The target was a DHHA1 domain-containing protein from Streptococcus.

Target sequence: AMSGIDATFVVSKNTQGYVSISARSRSKINVQRIMENMGGGGHFNLSAAQIKDLTVAEVTRKLNQEIIDEVIKKEEVIVE

Starting antibody Fv, numbered sequentially along each chain: VH: QVQLKQSDAELVKPGASVKISCKASGYTFTRHPMHWVKQKPEQGLDWIGYINAGFGVTKYNEKFKDKVTLTADKSSSTASMHLNSLTSEDSAVYFCKRSDDDFYYWGQGTTLTVSS VL: DILMTQSHKFMSTSVGDRVSITCKASQDISYLLAWYQQKPGRSPKVLIYSADNRYTGVPDRFTGSGSGTDFTLTISNVQSEDLTDYFCQQDYSTPRTFGVGTKLELK

The two are predicted to dock like this:
Amino acid sequence: AMSGIDATFVVSKNTQGYVSISARSRSKINVQRIMENMGGGGHFNLSAAQIKDLTVAEVTRKLNQEIIDEVIKKEEVIVE
Amino acid sequence: QVQLKQSDAELVKPGASVKISCKASGYTFTRHPMHWVKQKPEQGLDWIGYINAGFGVTKYNEKFKDKVTLTADKSSSTASMHLNSLTSEDSAVYFCKRSDDDFYYWGQGTTLTVSS
Amino acid sequence: DILMTQSHKFMSTSVGDRVSITCKASQDISYLLAWYQQKPGRSPKVLIYSADNRYTGVPDRFTGSGSGTDFTLTISNVQSEDLTDYFCQQDYSTPRTFGVGTKLELK
Repeated sequence: AMSGIDATFVVSKNTQGYVSISARSRSKINVQRIMENMGGGGHFNLSAAQIKDLTVAEVTRKLNQEIIDEVIKKEEVIVE
Repeated sequence: QVQLKQSDAELVKPGASVKISCKASGYTFTRHPMHWVKQKPEQGLDWIGYINAGFGVTKYNEKFKDKVTLTADKSSSTASMHLNSLTSEDSAVYFCKRSDDDFYYWGQGTTLTVSS
Repeated sequence: DILMTQSHKFMSTSVGDRVSITCKASQDISYLLAWYQQKPGRSPKVLIYSADNRYTGVPDRFTGSGSGTDFTLTISNVQSEDLTDYFCQQDYSTPRTFGVGTKLELK
């Protein structure tokens, strides 16, 4: 788990066969920007995306990259 | 170096359609949404929407969803904005932009003049 | 939509002065505000992001402050090249919205 980061991402396959991401932040992590990079959006602290034609594993890998990039930019990165 | 190069100014008649393009270089086009902004004197700036070429997704400001269609060509790293049924209210400078945290890159702008 | 209000369309100043430009959001946007400078015929240039972070290459005389609903761009030691337009943008929610701008003019 990332210390000093208070953002939660839930990745699951929905009943329509899409991979859904729900994102919530209680910190300076901008989940709106992360979700826009994943083809979704919403608000700074509550955002979502729906992704076609990728597996949960593929979506998780892309999401992890976007989280890392956003967290490093905010200078709140503590990687353990 | 990131560059966003927009197509040339357009002078068009009311009722016509137009395409404004934005060619991206210096970054992975499919990893970052391309946003579009309209600027009119006295009215400021309006966010039009974005296209995420990597996931094939568009989002529109409700104000523009019947006026604007956003497309992207991954092979040429080019985003395009299509405006239909032009009126004098569409006369403006249009910008493409990439706005991740520390990456506030704007195209040079494309002036659209709709004149009868 | 979140309305961004810049109460002064025009502000007069002199080279060497300190001036503050304000921006008010119609709801709490936390710190998610950017300030832009725009010279005539040019595209906007970001000065400040996340309310108080100076973008790379922006002179120290530009300082952002505020959070919630009230935000300020302060220019210390105004230079002649600073006499141009400034506007804010909220990055809190979709649709992103902008202030209409404040033009800084020579007194």

All structures and binding outcomes here were computed, not measured.

## Trial 1: Heavy 55 and 103, light 32 and 91

Heavy F55→Y and F103→L, with light L32→F and D91→P, scored below the starting design. Heavy F55 had nestled against target M38, I51, L54 and K62, heavy F103 against target K73, and light L32 against target F44. Light D91 had bonded to target Q32 and R33. The variant could not be placed reliably, leaving the cause open.

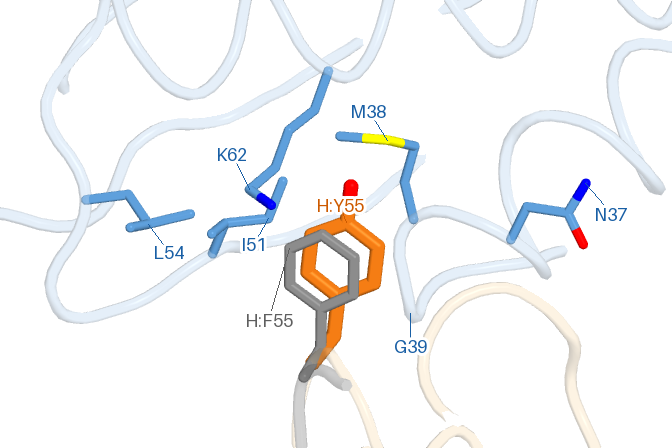
Heavy F55→Y overlaid on the earlier pose near target M38, I51 and L54, with the old side chain gray, the new orange and target residues blue. Each close-up shows one of several predicted models, with close polar atoms joined by dashes; the text follows the consensus of the predictions, so the two can differ.

## Trial 2: Heavy 55

Heavy F55→I alone was predicted to bind worse than the working design, still the starting sequence. No dependable pose emerged. Isoleucine is hydrophobic but shorter and branched, so the target's M38, I51 and L54 patch may need phenylalanine's reach and flat face.

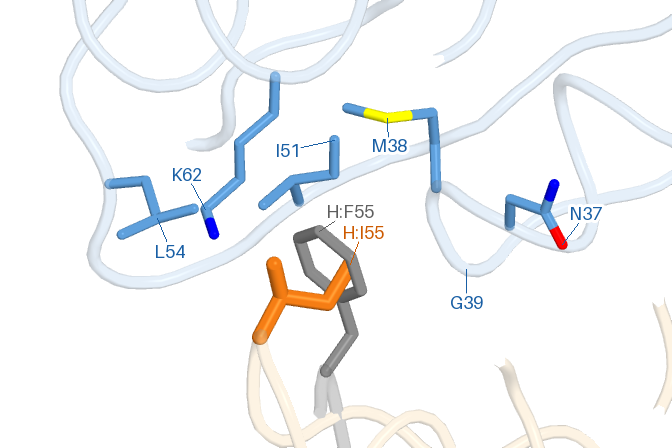
Heavy F55→I beside target M38, I51, L54 and K62.

## Trial 3: Heavy 54, light 91

Heavy G54→Y with light D91→E was predicted to bind better and became the working design. Where glycine had made no steady contact, tyrosine lay against target K62, whose long carbon chain suits a ring. Light E91 kept the backbone hydrogen bond to target Q32 but lost the salt bridge to R33, and heavy R31 now sat near the similarly charged target K62. The new packing may have outweighed these costs, though neither replacement was isolated.

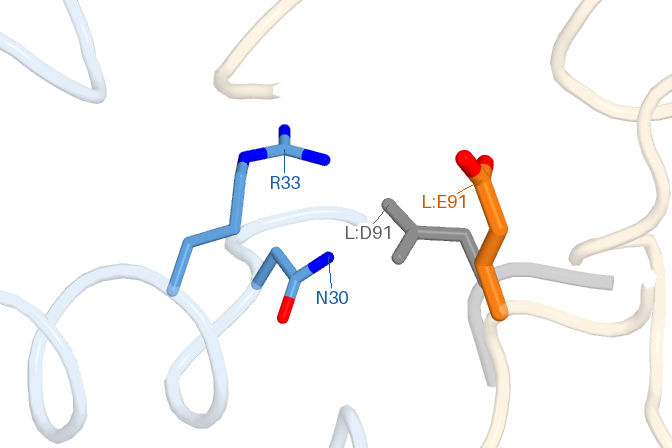
Light D91→E beside target N30 and R33.

## Trial 4: Heavy 50, light 92

Heavy Y50→R and light Y92→H together scored far below the working design. Heavy Y50 had rested on target E36 and hydrogen-bonded to the G40 backbone. Light Y92 had covered target H43 and F44 while its backbone bonded to Q32 and F44. Without a credible new pose, neither replacement could be singled out.

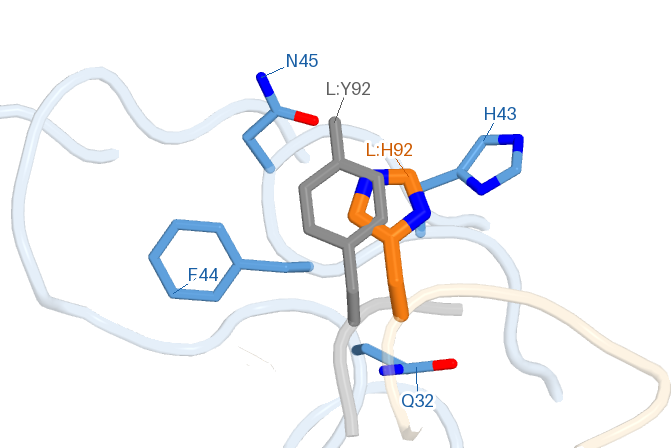
Light Y92→H beside target Q32, H43 and F44.

## Trial 5: Heavy 31, light 93

Pairing heavy R31→Y with light S93→W was predicted to be very harmful. The arginine had formed salt bridges with target E66 and D69, and the serine had touched target H43. Lost charge pairing or crowding by tryptophan could be responsible, but the variant's placement was uncertain.

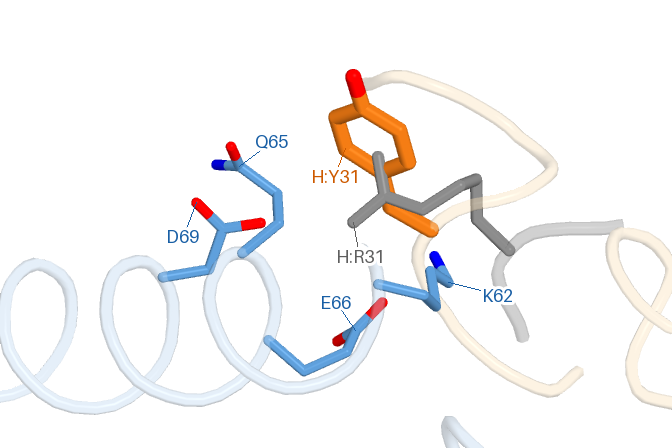
Heavy R31→Y beside target K62, E66 and D69.

## Trial 6: Heavy 55, light 92

With heavy F55→Y and light Y92→K, the antibody was predicted to bind far worse. No reliable complex was modelled. A hydroxyl may be unwelcome near target M38 and I51, or lysine may poorly replace a ring against target H43 and F44.

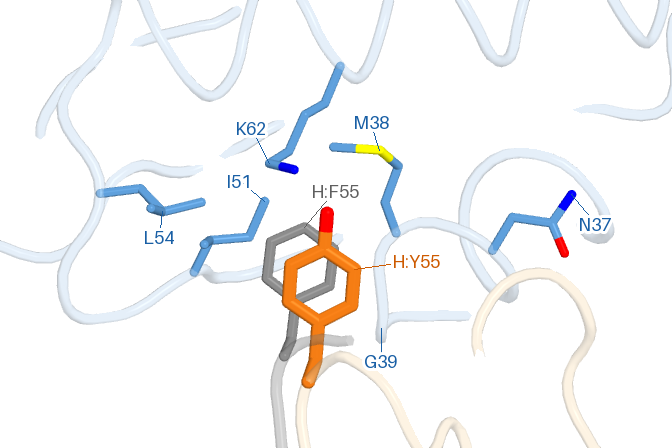
Heavy F55→Y beside target M38, I51 and L54.

## Trial 7: Heavy 35, light 30, 93 and 94

Heavy H35→Y with light S30→D, S93→G and T94→L scored below the working design. Heavy Y35 gained a hydrogen bond to target E36, while light R96 lost its salt bridge there. Light L94 pressed against target E36 but gave up threonine's side-chain bond to Q32 and backbone bond to G42. Light G93 only grazed target H43, and light D30 made no lasting contact. The polar losses plausibly outweighed the gains.

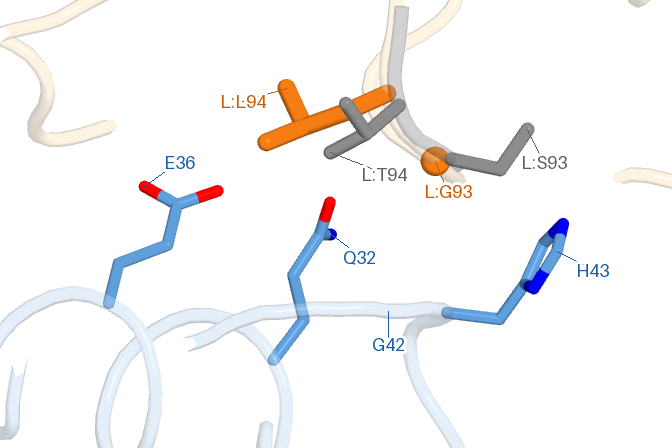
Light T94→L and S93→G beside target Q32, E36, G42 and H43.

## Trial 8: Heavy 54

Heavy Y54→T was predicted to be very harmful. It removed the ring lying against target K62 and left no trustworthy pose. Since glycine had allowed a pose here, lost packing seems an incomplete explanation; threonine's branching may also strain the loop.

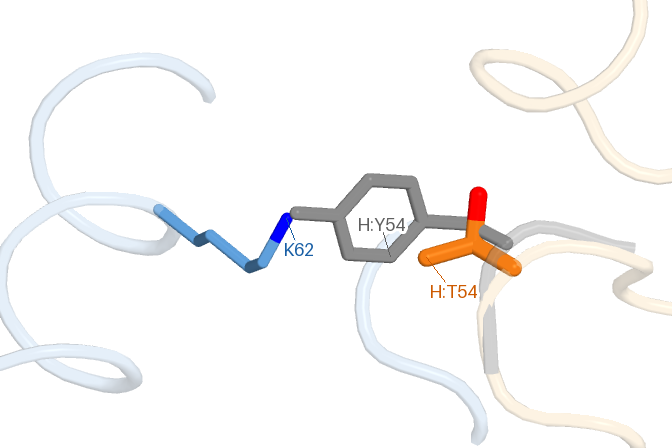
Heavy Y54→T beside target K62.

## Trial 9: Heavy 101

Heavy D101→Y scored above the working design and was carried forward. Aspartate had paired with target R33 but sat near the negatively charged E70. Tyrosine hydrogen-bonded to target N37 and E66 and lay along D69, E70 and K73. Meanwhile, heavy D102 took over the salt bridge to target R33, and heavy T28 bonded to target E76. A neutral ring probably relieved repulsion while covering more surface.

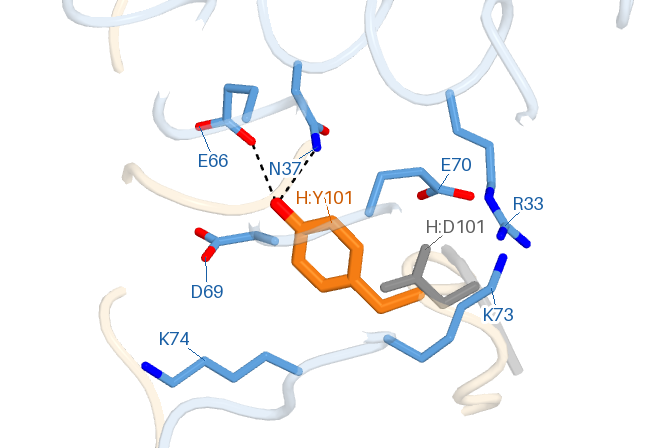
Heavy D101→Y among target R33, N37, E66, E70 and K73.

## Trial 10: Light 94

Light T94→I was predicted to be harmful. The bond between its backbone and that of target G42 survived, but threonine's side-chain bonds to target Q32 and G42 vanished. Light E91 and Y92 also lost their backbone bonds to target Q32. As with leucine earlier, removing the hydroxyl seemed to loosen the surrounding network.

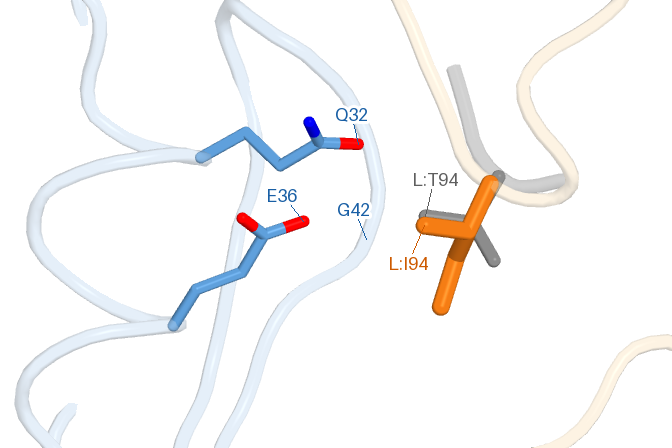
Light T94→I beside target Q32, E36 and G42.

## Trial 11: Heavy 27, light 92

The variant carrying heavy Y27→F and light Y92→V scored far below the working design. Either ring at heavy 27 merely brushed target E75 and I78. Light V92 retained the backbone bonds and the packing against target H43 and F44, so the contacts did not explain the large drop.

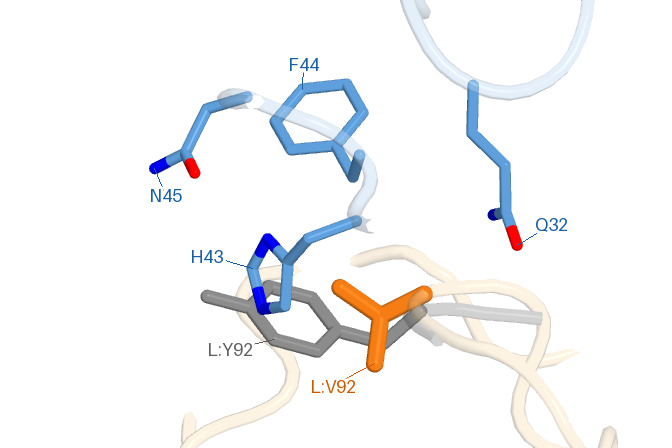
Light Y92→V beside target Q32, H43 and F44.

## Trial 12: Heavy 50 and 55

Heavy Y50→W plus F55→R was predicted to bind far worse. Its pose was unresolved. Tryptophan lacks the hydroxyl that had reached the target G40 backbone, and arginine would bring charge to the hydrophobic patch around target I51; either could have mattered.

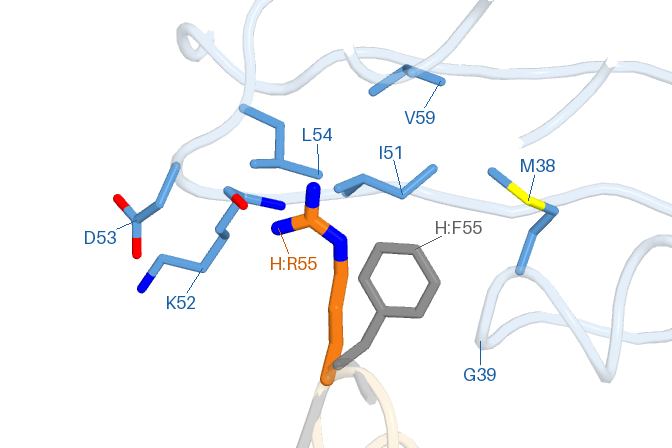
Heavy F55→R overlaid on the earlier pose near target M38, I51 and L54.

## Trial 13: Heavy 102, light 96

Combining heavy D102→Q with light R96→T was predicted to be very harmful. The aspartate had formed salt bridges with target R33 and K73, and the arginine with target E36. Removing these charges is a plausible cause, though no convincing pose was available to check it.

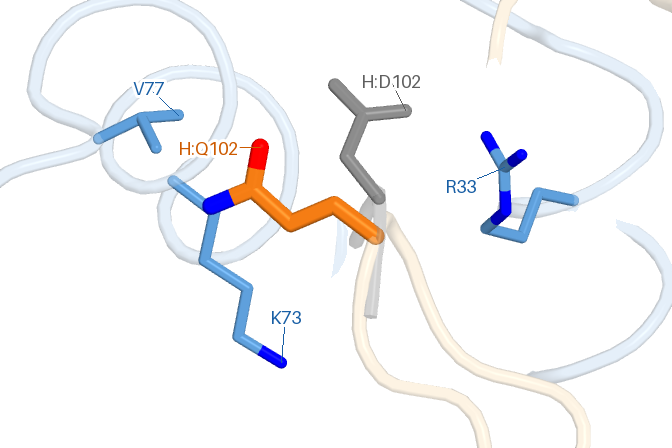
Heavy D102→Q beside target R33 and K73.

## Trial 14: Heavy 32, 33 and 58, light 95

Heavy H32→Y, P33→I and T58→V with light P95→L were jointly predicted to be helpful, and all entered the working design. Heavy I33 kept proline's contact with target E36 but not N37, heavy 32 still skimmed target E76, and the other two positions made no steady contact.

Elsewhere, heavy Y101 settled against target R33 as heavy D102 lost its salt bridge there. Light Y92 bonded to target N45, and light S93 traded packing against target H43 for a backbone bond to Q32. The benefit may have come indirectly through loop shape, with no single replacement earning the credit.

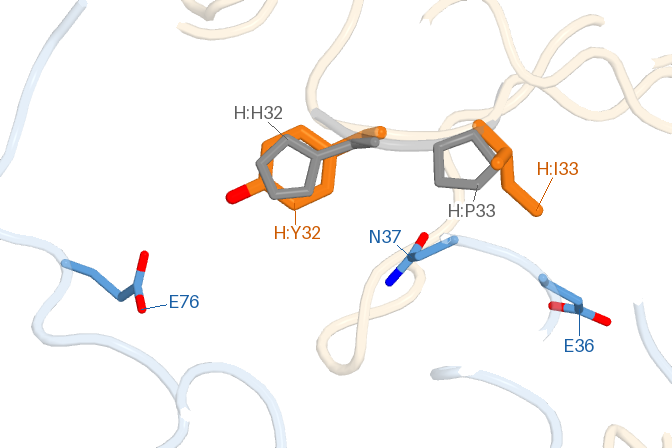
Heavy P33→I and H32→Y beside target E36, N37 and E76.

## Trial 15: Heavy 34

Heavy M34→L was predicted to be harmless but brought no gain and was not kept. Consistent with that, neither side chain steadily touched the target.

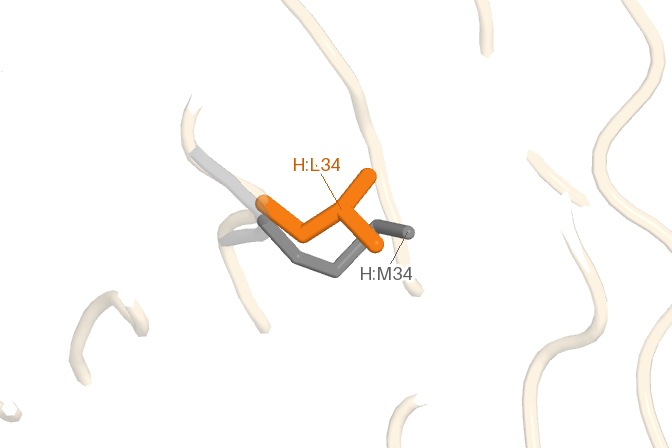
Heavy M34→L, with no target residue near enough to draw.

## Trial 16: Heavy 103, light 92

Heavy F103→Y with light Y92→F scored about level with the working design, which stayed unchanged. Heavy Y103 gained contact with target E75. Light F92 lost the hydrogen bond to target N45 but still covered H43 and F44, suggesting that the ring mattered more than its hydroxyl, unless the replacements offset each other.

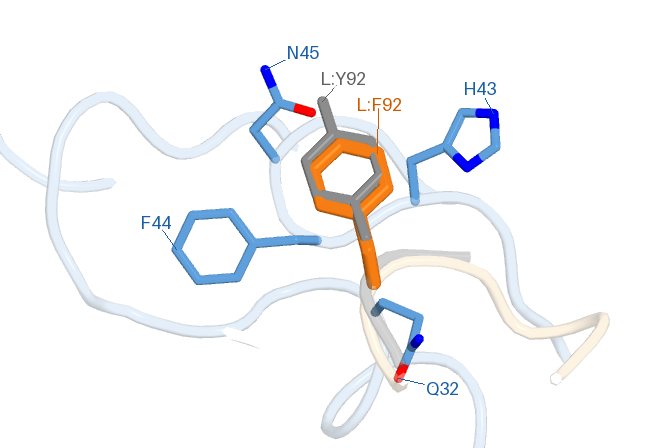
Light Y92→F beside target H43, F44 and N45.

## Trial 17: Heavy 102

Heavy D102→S was predicted to bind about equally well and was not adopted. By now aspartate only grazed target R33, and serine merely brushed target K73, E76 and I78. The charge appeared dispensable once its salt bridges were gone.

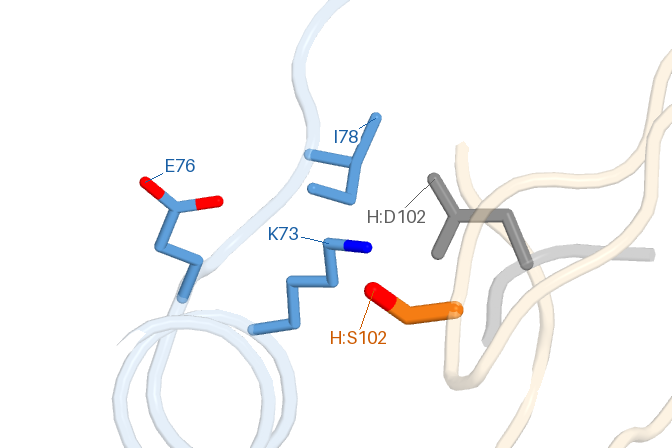
Heavy D102→S beside target K73, E76 and I78.

## Trial 18: Heavy 33 and 52, light 93 and 96

Heavy I33→V and N52→T with light S93→A and R96→L scored far below the working design. Heavy I33, heavy N52 and light R96 had all engaged target E36, and light S93 had bonded to target Q32. Disruption around target E36 is a reasonable guess, but the variant had no dependable pose.

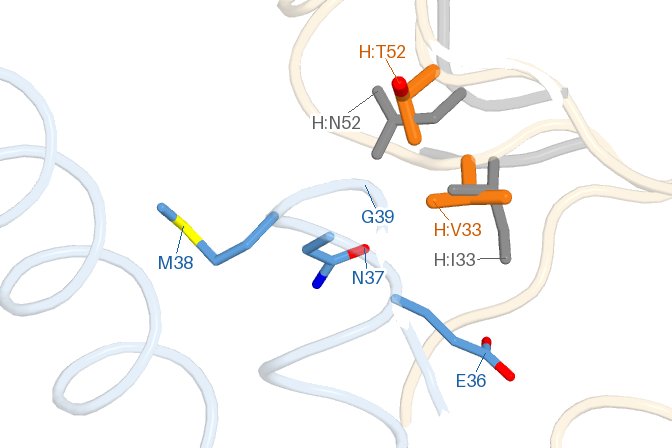
Heavy N52→T and I33→V beside target E36, N37 and G39.

## The resulting design

The best design carried heavy H32→Y, P33→I, G54→Y, T58→V and D101→Y, with light D91→E and P95→L. It was predicted to bind far better than the start, with moderate confidence in its modelled interface.

Final sequence: VH: QVQLKQSDAELVKPGASVKISCKASGYTFTRYIMHWVKQKPEQGLDWIGYINAYFGVVKYNEKFKDKVTLTADKSSSTASMHLNSLTSEDSAVYFCKRSDYDFYYWGQGTTLTVSS VL: DILMTQSHKFMSTSVGDRVSITCKASQDISYLLAWYQQKPGRSPKVLIYSADNRYTGVPDRFTGSGSGTDFTLTISNVQSEDLTDYFCQQEYSTLRTFGVGTKLELK

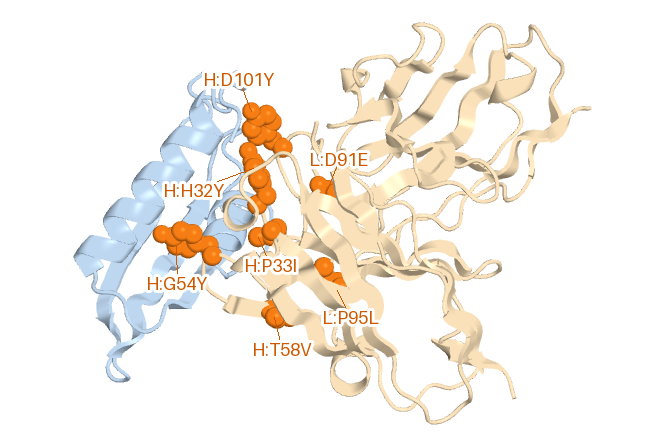
The final complex, with the target pale blue, the binder pale orange and replaced side chains as orange spheres.

## What the predictions favored

The predictions favored six-membered aromatic rings: phenylalanine at heavy 55 against target M38, I51 and L54, tyrosine at heavy 54 against target K62, tyrosine at heavy 101 against target R33 and K73, and tyrosine or phenylalanine at light 92 against target H43 and F44.

They also favored keeping the small hydroxyl side chain of light T94 near target G42. On the weaker evidence of combined replacements, they supported positive charge at heavy 31 for target E66 and D69 and at light 96 for target E36, plus hydrogen bonds from heavy Y50 and N52 to the target backbone.

The clearest choices to avoid were isoleucine at heavy 55 or light 94 and threonine at heavy 54. Polar or charged replacements at heavy 55 also looked unfavorable, although they were never tried alone.